Changing an antibody Fv against a Sphingomonas DUF2188 protein

The starting design is an antibody Fv set against a DUF2188 domain-containing protein from an unclassified Sphingomonas. All structures and binding effects here are inferred by computation, not observed.

Target: MGQALYYVVSDDGRWKVRHSGADYPYLTRPMALSAAIDAAHSSGSRGHEAEVLVQDEGGAWHTEWAYGRDPYPPED

Starting design: VH: QVQLVESGGGLVKPGGSLRLSCAASGFTFSDHMMSWVRQAPGKGLEWVGRINSKARGYTTDYAAPVKGRFTFSRDDSKNTLYLQMSSLKTEDTALYYCTTVQYDDDSGAVWLDYWGQGTLVTVSS VL: DIQMTQSPSSLSASVGDRVTITCRASQSISKFANWYQQKPGKAPKFLIYAASRLQGGVPSRFRGSGSGTDFTLTISSLQPEDFATYYCQQEFRIPSTFGQGTKVEIK

The predicted pose of the binder on its target:
């Protein structure tokens, strides 16, 4: 089973979920994050090592949600 | 008080062009994302697209049926939103509303807050 | 694109009735469903964002709920001014989409 990585990216006044070279646009960060977690949960349910990654202000990537580590749906 | 007043609607033949305007007042227009929504007579609401504020680079998004035929623009110095329509089809017949787009930082939710009364576009042979 | 399917397409009700309108998204939209009210000859009026959050000034008899794909608008005690068409909308994925509408008519 491979990894399924979902990146939440900010680009020119929009947010995107990037996965497998494809970008899916969203208006707000919470929307993009929710979408990425939904997709990662679906991939994890099919046996992939699924994670959602976000950038901090310094540009470093951090795992924000991981299948098997974090609850679904995420806590408020 | 927030007001949005659309104008420029009318009768046009298929293949024709038309430019709609939306004059805004009562709020800081340049800070707001704006949207167009249409409603064919006796039918439901259909999202046409949106245009971001200056702070978000004036980026645009369009619904598939209008992409490539409709162009949004805005003039923040005149508090006016524009919709340039070309290659019009009978399916484009509708009342066209402009709307403000609002969002809540806490939830991240986005909605269509204030609406104009619409301007009618009729595309008929 | 995400399709939003409202149910029922119309209903007849009396003042004081509890009215329930449902909206189903073709894929998850998280909590990002909005509701609008439209009276004949008028522009739509915004009611609810994020599935359940009422705009200020919207009467408390209006209640929204749901997450994922299934959403509900409930009017707990229908008033004469509530006879209108109601639309759900997703503002989660681009392009945004509306449901087909639910017309609430006086019985």
């Amino acid at each position: 089973m491979g990894q399924a990585l979902y990146y939440v990216v900010s680009d020119d006044g929009r947010w995107k979920v990037r996965h497998s070279g494809a970008d899916y646009p969203y208006l707000t960060r919470p929307m993009a994050l929710s979408a990425a977690i939904d997709a990662a949960h679906s991939s994890g349910s099919r046996g992939h090592e699924a994670e959602v990654l976000v950038q901090d202000e310094g540009g470093a990537w951090h795992t924000e949600w991981a299948y098997g580590r974090d609850p679904y749906p995420p806590e408020d | 008080q927030v007001q949005l007043v659309e104008s420029g609607g009318g009768l046009v033949k298929p293949g024709g062009s038309l430019r709609l305007s939306c004059a805004a007042s009562g709020f800081t227009f340049s800070d707001h994302m704006m949207s167009w929504v249409r409603q064919a007579p006796g039918k439901g609401l259909e999202w046409v697209g949106r245009i971001n504020s200056k702070a978000r680079g004036y980026t645009t998004d369009y619904a598939a049926p209008v992409k490539g035929r409709f162009t949004f623009s805005r003039d923040d110095s005149k508090n006016t939103l524009y919709l340039q329509m070309s290659s019009l089809k009978t399916e484009d017949t509708a009342l066209y509303y402009c709307t403000t787009v609002q969002y809540d930082d806490d939830s991240g939710a986005v909605w269509l807050d204030y609406w104009g009364q619409g301007t009618l576009v009729t595309v008929s042979s | 694109d995400i399709q939003m399917t409202q149910s029922p397409s119309s209903l007849s009700a009396s003042v004081g009735d509890r009215v329930t309108i449902t909206c189903r998204a073709s894929q998850s939209i998280s909590k990002f469903a909005n509701w609008y009210q439209q009276k004949p000859g008028k522009a739509p009026k915004f009611l609810i964002y994020a599935a359940s959050r009422l705009q200020g000034g919207v009467p408390s008899r209006f209640r929204g709920s749901g997450s994922g794909t299934d959403f509900t608008l409930t009017i707990s005690s229908l008033q004469p001014e509530d006879f209108a068409t109601y639309y759900c909308q997703q503002e989660f994925r681009i392009p945004s989409t509306f449901g087909q509408g639910t017309k609430v008519e006086i019985k």

Numbering runs sequentially along the heavy chain (HC), light chain (LC) and target. HC M33, R50 and V110 surround target L27, while LC F32, F92 and R93 cover a patch formed by target Y26 and the helix residues M31 and A35. Around this largely hydrophobic centre, HC R56 rests against target G13, and HC D61 forms a salt bridge with target R14. Hydrogen bonds join the backbones of HC T60 and G108 to target R14 and T28 respectively, and LC S28 to target D38.

Each trial is compared with the template, the best design so far.

1. LC S28→N makes predicted binding much weaker. This CDR-L1 serine hydrogen-bonds to target D38. Asparagine can also donate a hydrogen bond, but its longer side chain may fit poorly here. The variant has no reliable placement on the target, and the template stays.

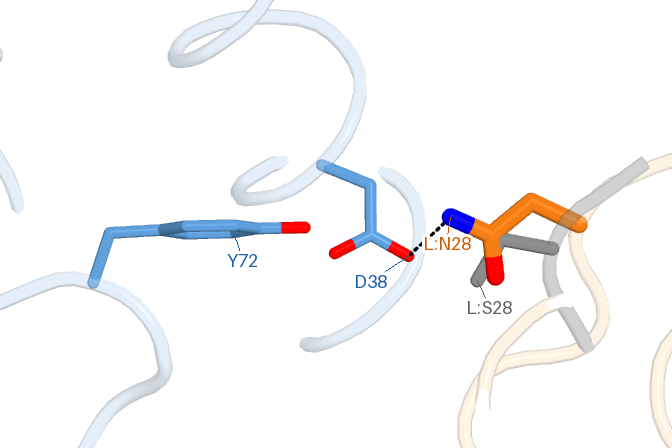
LC S28→N beside target D38 and Y72, with the old side chain gray, the new one orange and target residues blue. The close-ups each come from a single predicted structure, whose polar contacts are dashed; the text counts only contacts that most of the models share.

2. With LC F32→I and LC R93→Y, computed binding goes down sharply. In the template, F32 lies against target M31, and R93 both touches and hydrogen-bonds to target Y26. The pair alters both contacts at once and leaves the pose uncertain, so neither change can be singled out.

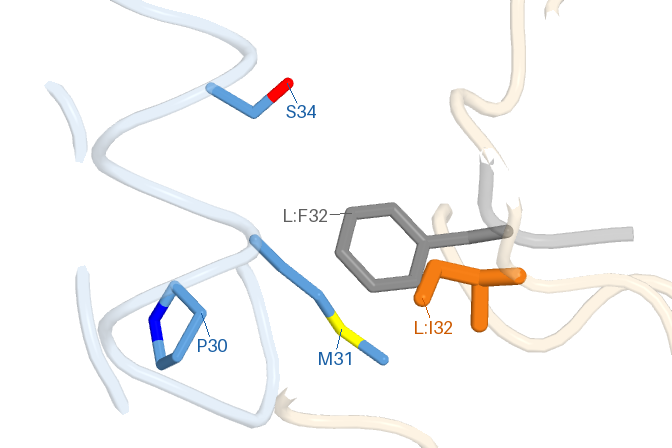
LC F32→I with target P30, M31 and S34.

3. HC S107→R is predicted to be damaging. The CDR-H3 serine only grazes target P30, which offers no charge to pair with arginine. The variant does not settle convincingly on the target, so the cause remains unclear.

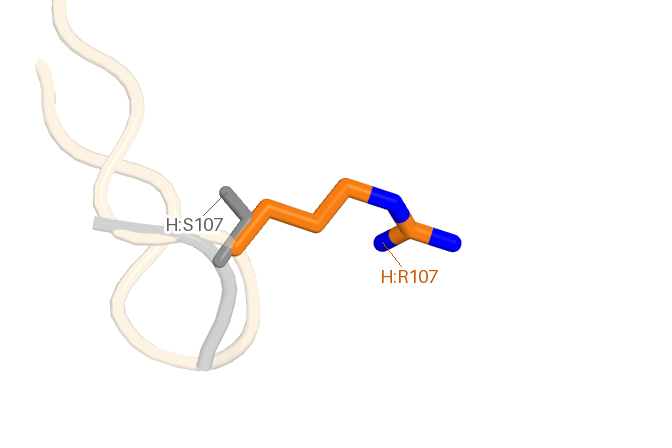
HC S107→R, with no target residue near enough to draw.

4. HC N52→D with HC A109→S greatly outperforms the template in silico. In CDR-H2, N52 has no lasting contact, whereas D52 forms a salt bridge with target R14. Position 109 brushes target M31 either way. HC R56 gains hydrogen bonds to the backbone of target G13 and L27, while the HC M33, HC T60 and LC S28 contacts lapse. The new charge pair is a plausible explanation, though it is not tested alone. Both changes enter the template.

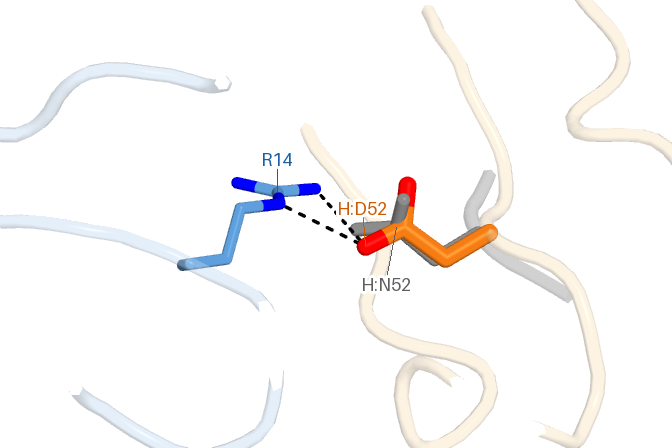
HC N52→D with target R14.

5. After HC D52→A and LC S30→G, the design is less likely to bind, by the model. Alanine gives up the salt bridge to target R14, and glycine gives up a CDR-L1 hydrogen bond to target S34. The HC M33 and LC S28 contacts return, apparently without making up the difference. The template stays.

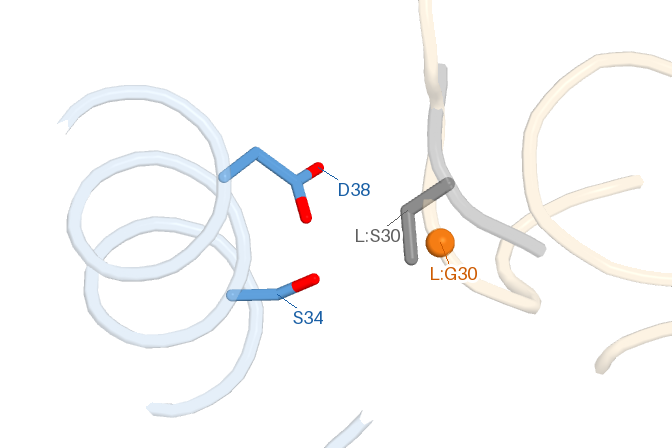
LC S30→G with target S34 and D38.

6. LC F92→W underperforms by a wide margin in silico. Like phenylalanine, tryptophan at this CDR-L3 position touches target Y26, M31 and A35, and it adds a hydrogen bond to the M31 backbone. However, HC D52 loses its salt bridge and HC R56 its bond to target L27. The larger ring may shift the whole Fv, so a local gain can carry a distant cost.

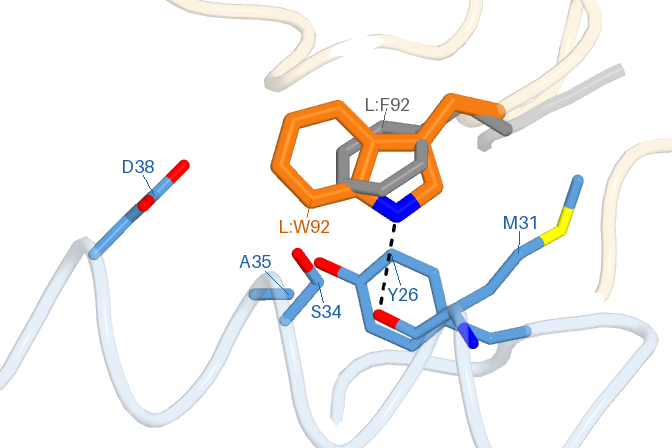
LC F92→W among target Y26, M31, S34, A35 and D38.

7. For HC S109→T with LC F92→I, predicted binding is weaker. Threonine, like serine, hardly reaches target M31. Isoleucine keeps target Y26 and M31 but misses A35, although HC Y103 gains contact with target T28 and LC S28 with target D38. Together with the tryptophan result, this suggests that phenylalanine is about the right size for the patch.

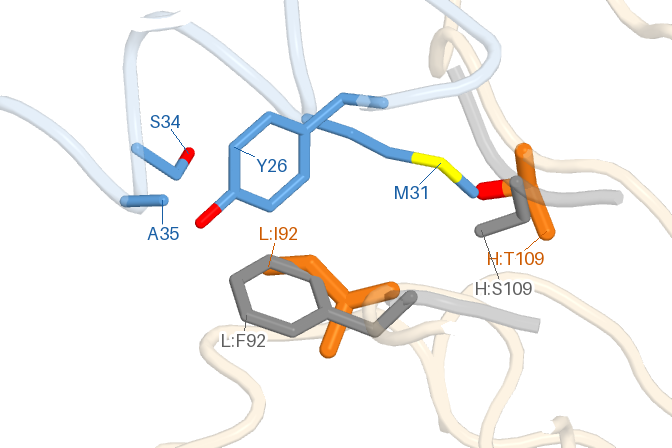
LC F92→I and HC S109→T with target Y26, M31, S34 and A35.

8. HC V110→N with LC F92→W sends computed binding far down. The CDR-H3 valine sits against target L27 and M31, greasy neighbours that would offer an amide little. No dependable pose emerges, but tryptophan is already costly alone, so asparagine's share is unknown.

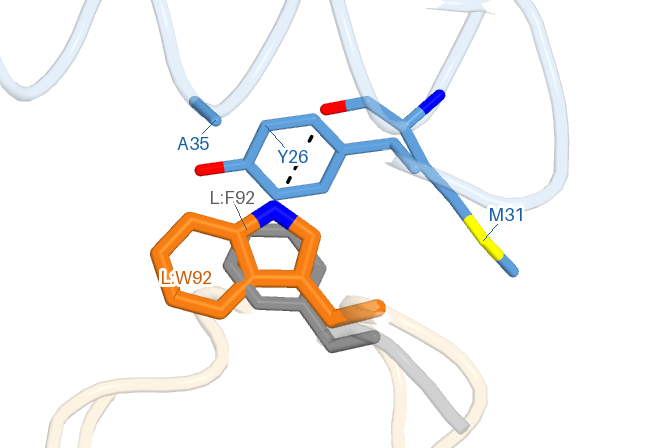
LC F92→W with target Y26, M31 and A35.

9. HC S107→K and HC G108→R together are predicted to be very damaging. Lysine finds no stable partner. Arginine leans on target P30, but the backbone hydrogen bond from position 108 to target T28 disappears. Despite some new contacts elsewhere, the HC D52 salt bridge, the HC R56 bond to target L27 and the LC S30 bond to target S34 also go. Long, positive side chains may displace this part of CDR-H3.

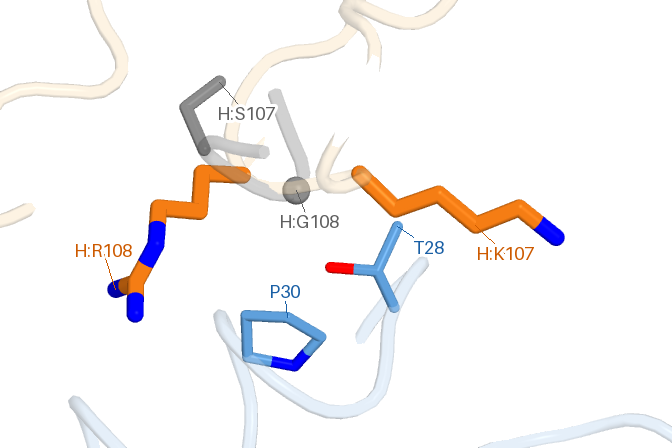
HC G108→R and HC S107→K with target T28 and P30.

10. With HC Y103→I and LC S30→A, predicted binding is stronger. In CDR-H3, isoleucine lightly touches target T28, where tyrosine has no consistent contact. Alanine drops the hydrogen bond to target S34, while HC M33 regains target L27 and LC S28 regains target D38. The S34 bond thus seems dispensable, which points toward the lost salt bridge as the problem in trial 5. Both changes are carried forward.

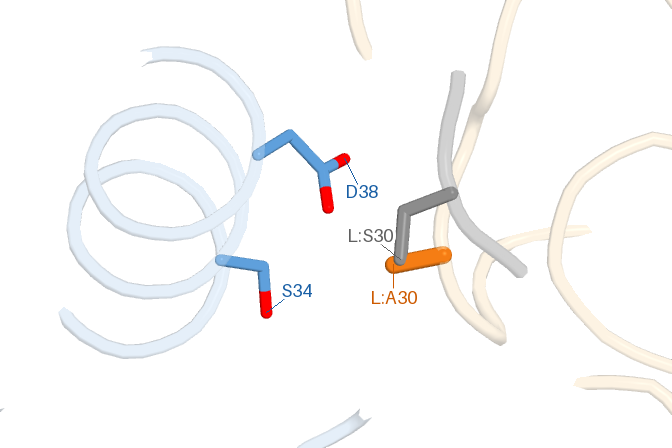
LC S30→A with target S34 and D38.

11. HC T59→I is predicted to be tolerated, leaving computed binding about level. Unlike the threonine in this template, the CDR-H2 isoleucine rests against target R14, and LC R93 picks up target Y24. The extra contact brings no clear benefit, so threonine stays.

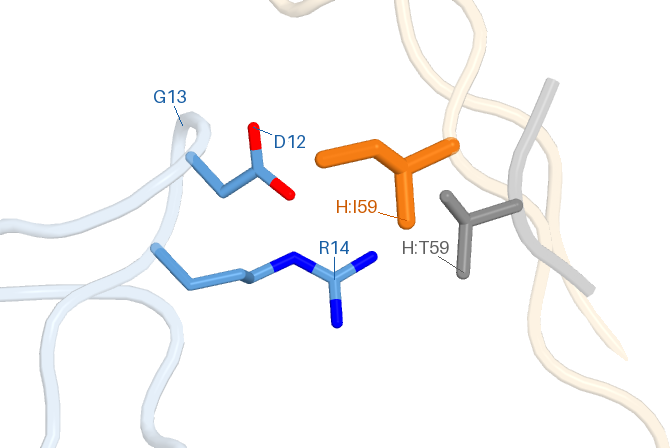
HC T59→I near target D12, G13 and R14.

12. Computed binding goes down with HC I103→H. The slight contact with target T28 vanishes, and histidine forms no regular one in its place. This isolated change suggests that isoleucine suits the site better than a polar ring, though so faint a contact explains little.

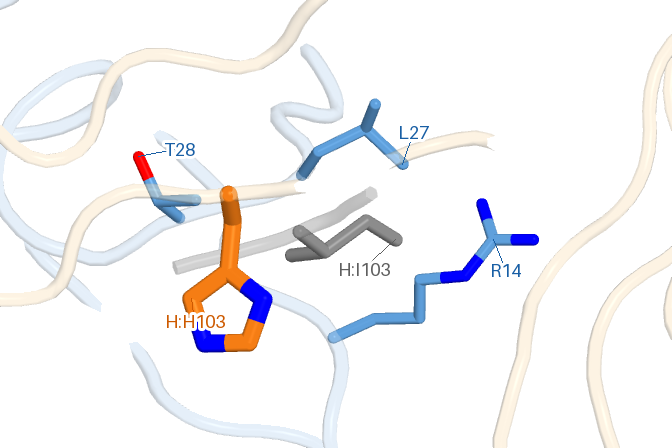
HC I103→H with target R14, L27 and T28.

13. LC P95→H is predicted to be advantageous. Neither residue holds a contact with the target, but the neighbouring LC I94 now lies along target P25, Y26 and L27. HC M33 lets go of target L27, and LC R93 loses its hydrogen bond to target Y26. Removing proline's backbone constraint may let CDR-L3 bring I94 onto this hydrophobic surface. The change joins the template.

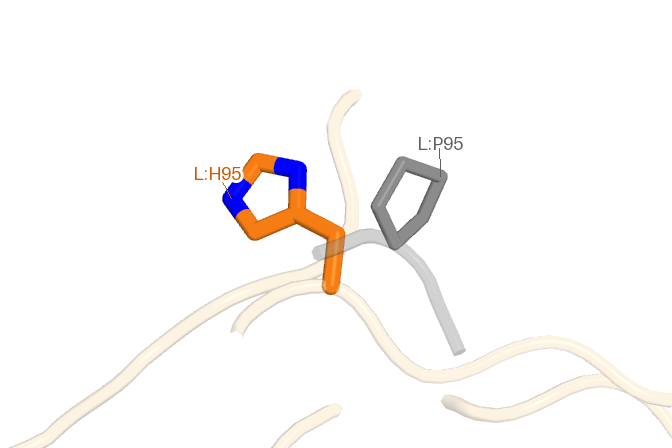
LC P95→H, with no target residue close enough to show.

14. HC R50→M with HC G108→L is far less likely to bind, by the model. R50, in CDR-H2, touches target L27 but lies near the like-charged target R14, a repulsion that methionine would remove. Leucine replaces the glycine whose backbone bonds to target T28. The pose becomes uncertain, and either change could be responsible, although this echoes the earlier replacement of G108.

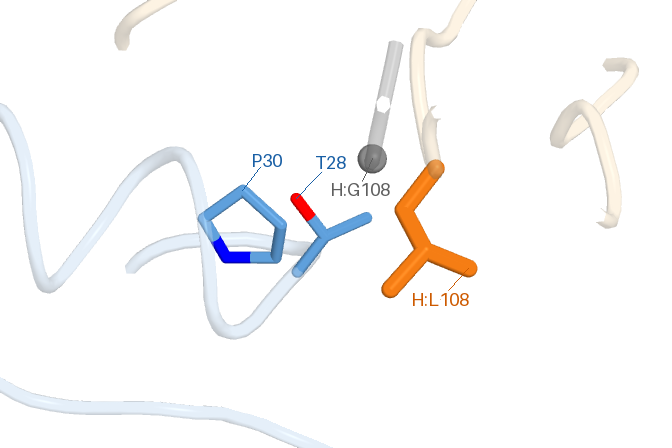
HC G108→L with target T28 and P30.

15. Predicted binding is much weaker with HC I103→P and LC S28→P. P103 still skims target T28, but P28 cannot hydrogen-bond to target D38. LC E91 and R93 gain contacts, while the HC D52 salt bridge and the bonds from HC R56 to target L27 and HC G108 to target T28 are lost. Such scattered effects suggest that one or both prolines reshape a loop.

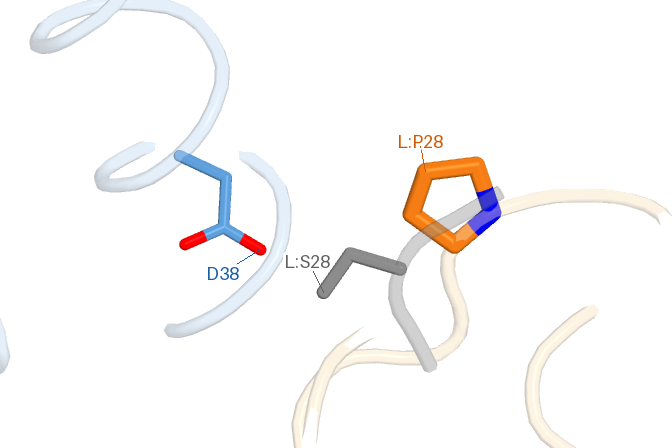
LC S28→P with target D38.

16. HC V110→F with LC R93→Y strongly underperforms in silico. Phenylalanine touches target L27 and T28 instead of L27 and M31, while tyrosine keeps the contact with target Y26. HC R56 no longer rests against target G13, nor LC F32 against target P30. The ring may be too bulky for valine's space, but R93→Y also appears in trial 2 and could contribute.

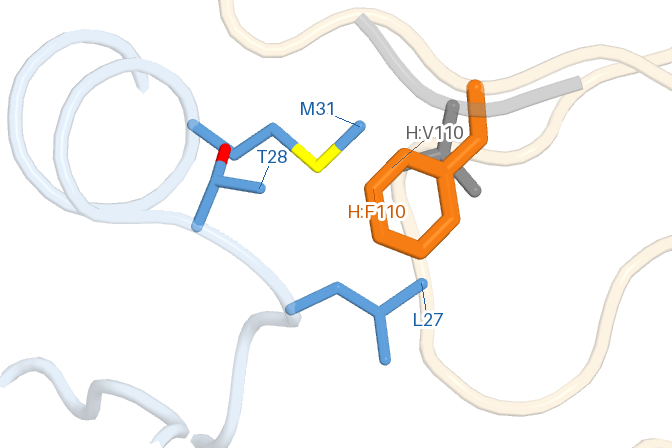
HC V110→F with target L27, T28 and M31.

17. HC I103→D with LC E91→F lowers computed binding. Aspartate loses the light touch on target T28. In CDR-L3, phenylalanine meets target L27 more fully than glutamate does, yet HC R56 loses its hold on target G13. Added bulk or the new charge may unsettle the fit, and the template stays.

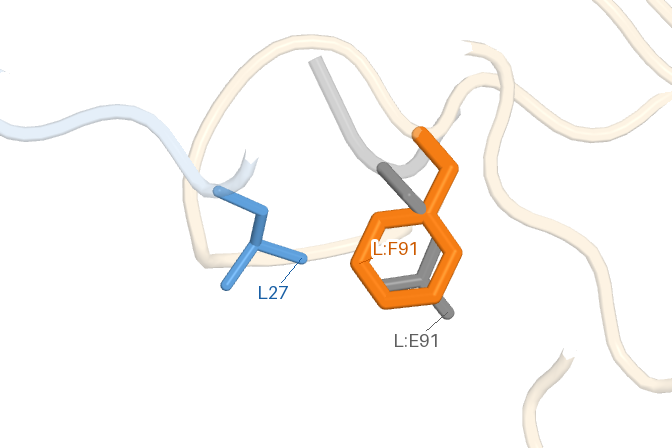
LC E91→F with target L27.

The best design comes from trial 13 and carries HC N52→D, Y103→I and A109→S with LC S30→A and P95→H. Its predicted binding is much stronger than the starting design's, and its interface is modelled with confidence.

Final design: VH: QVQLVESGGGLVKPGGSLRLSCAASGFTFSDHMMSWVRQAPGKGLEWVGRIDSKARGYTTDYAAPVKGRFTFSRDDSKNTLYLQMSSLKTEDTALYYCTTVQIDDDSGSVWLDYWGQGTLVTVSS VL: DIQMTQSPSSLSASVGDRVTITCRASQSIAKFANWYQQKPGKAPKFLIYAASRLQGGVPSRFRGSGSGTDFTLTISSLQPEDFATYYCQQEFRIHSTFGQGTKVEIK

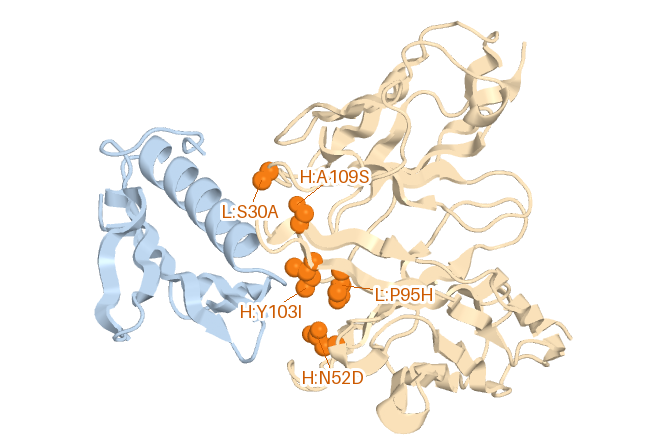
The final complex, with the target pale blue, the binder pale orange and side chains that differ from the start as orange spheres.

The predictions favor a binder that covers the target's hydrophobic centre with well-sized side chains. These are valine at HC 110 against target L27 and M31, phenylalanines at LC 32 and 92 against the helix, and isoleucine at LC 94 along target P25 to L27, apparently helped by replacing LC P95. Around that centre, they favor aspartates at HC 52 and 61 for target R14, arginine at HC 56 for the target backbone, glycine at HC 108 beside target T28, serine at LC 28 near target D38, and isoleucine at HC 103. The arginines at HC 50 and LC 93 also line the interface, and no variant replacing them does better.

The predictions disfavor tryptophan at LC 92, arginine at HC 107 and histidine at HC 103. Less certainly, because the changes come in pairs, they also argue against bulk at HC 108 or 110 and new prolines in the loops. Above all, they favor added contacts only when the rest of the interface stays seated, especially the charge pair between HC D52 and target R14.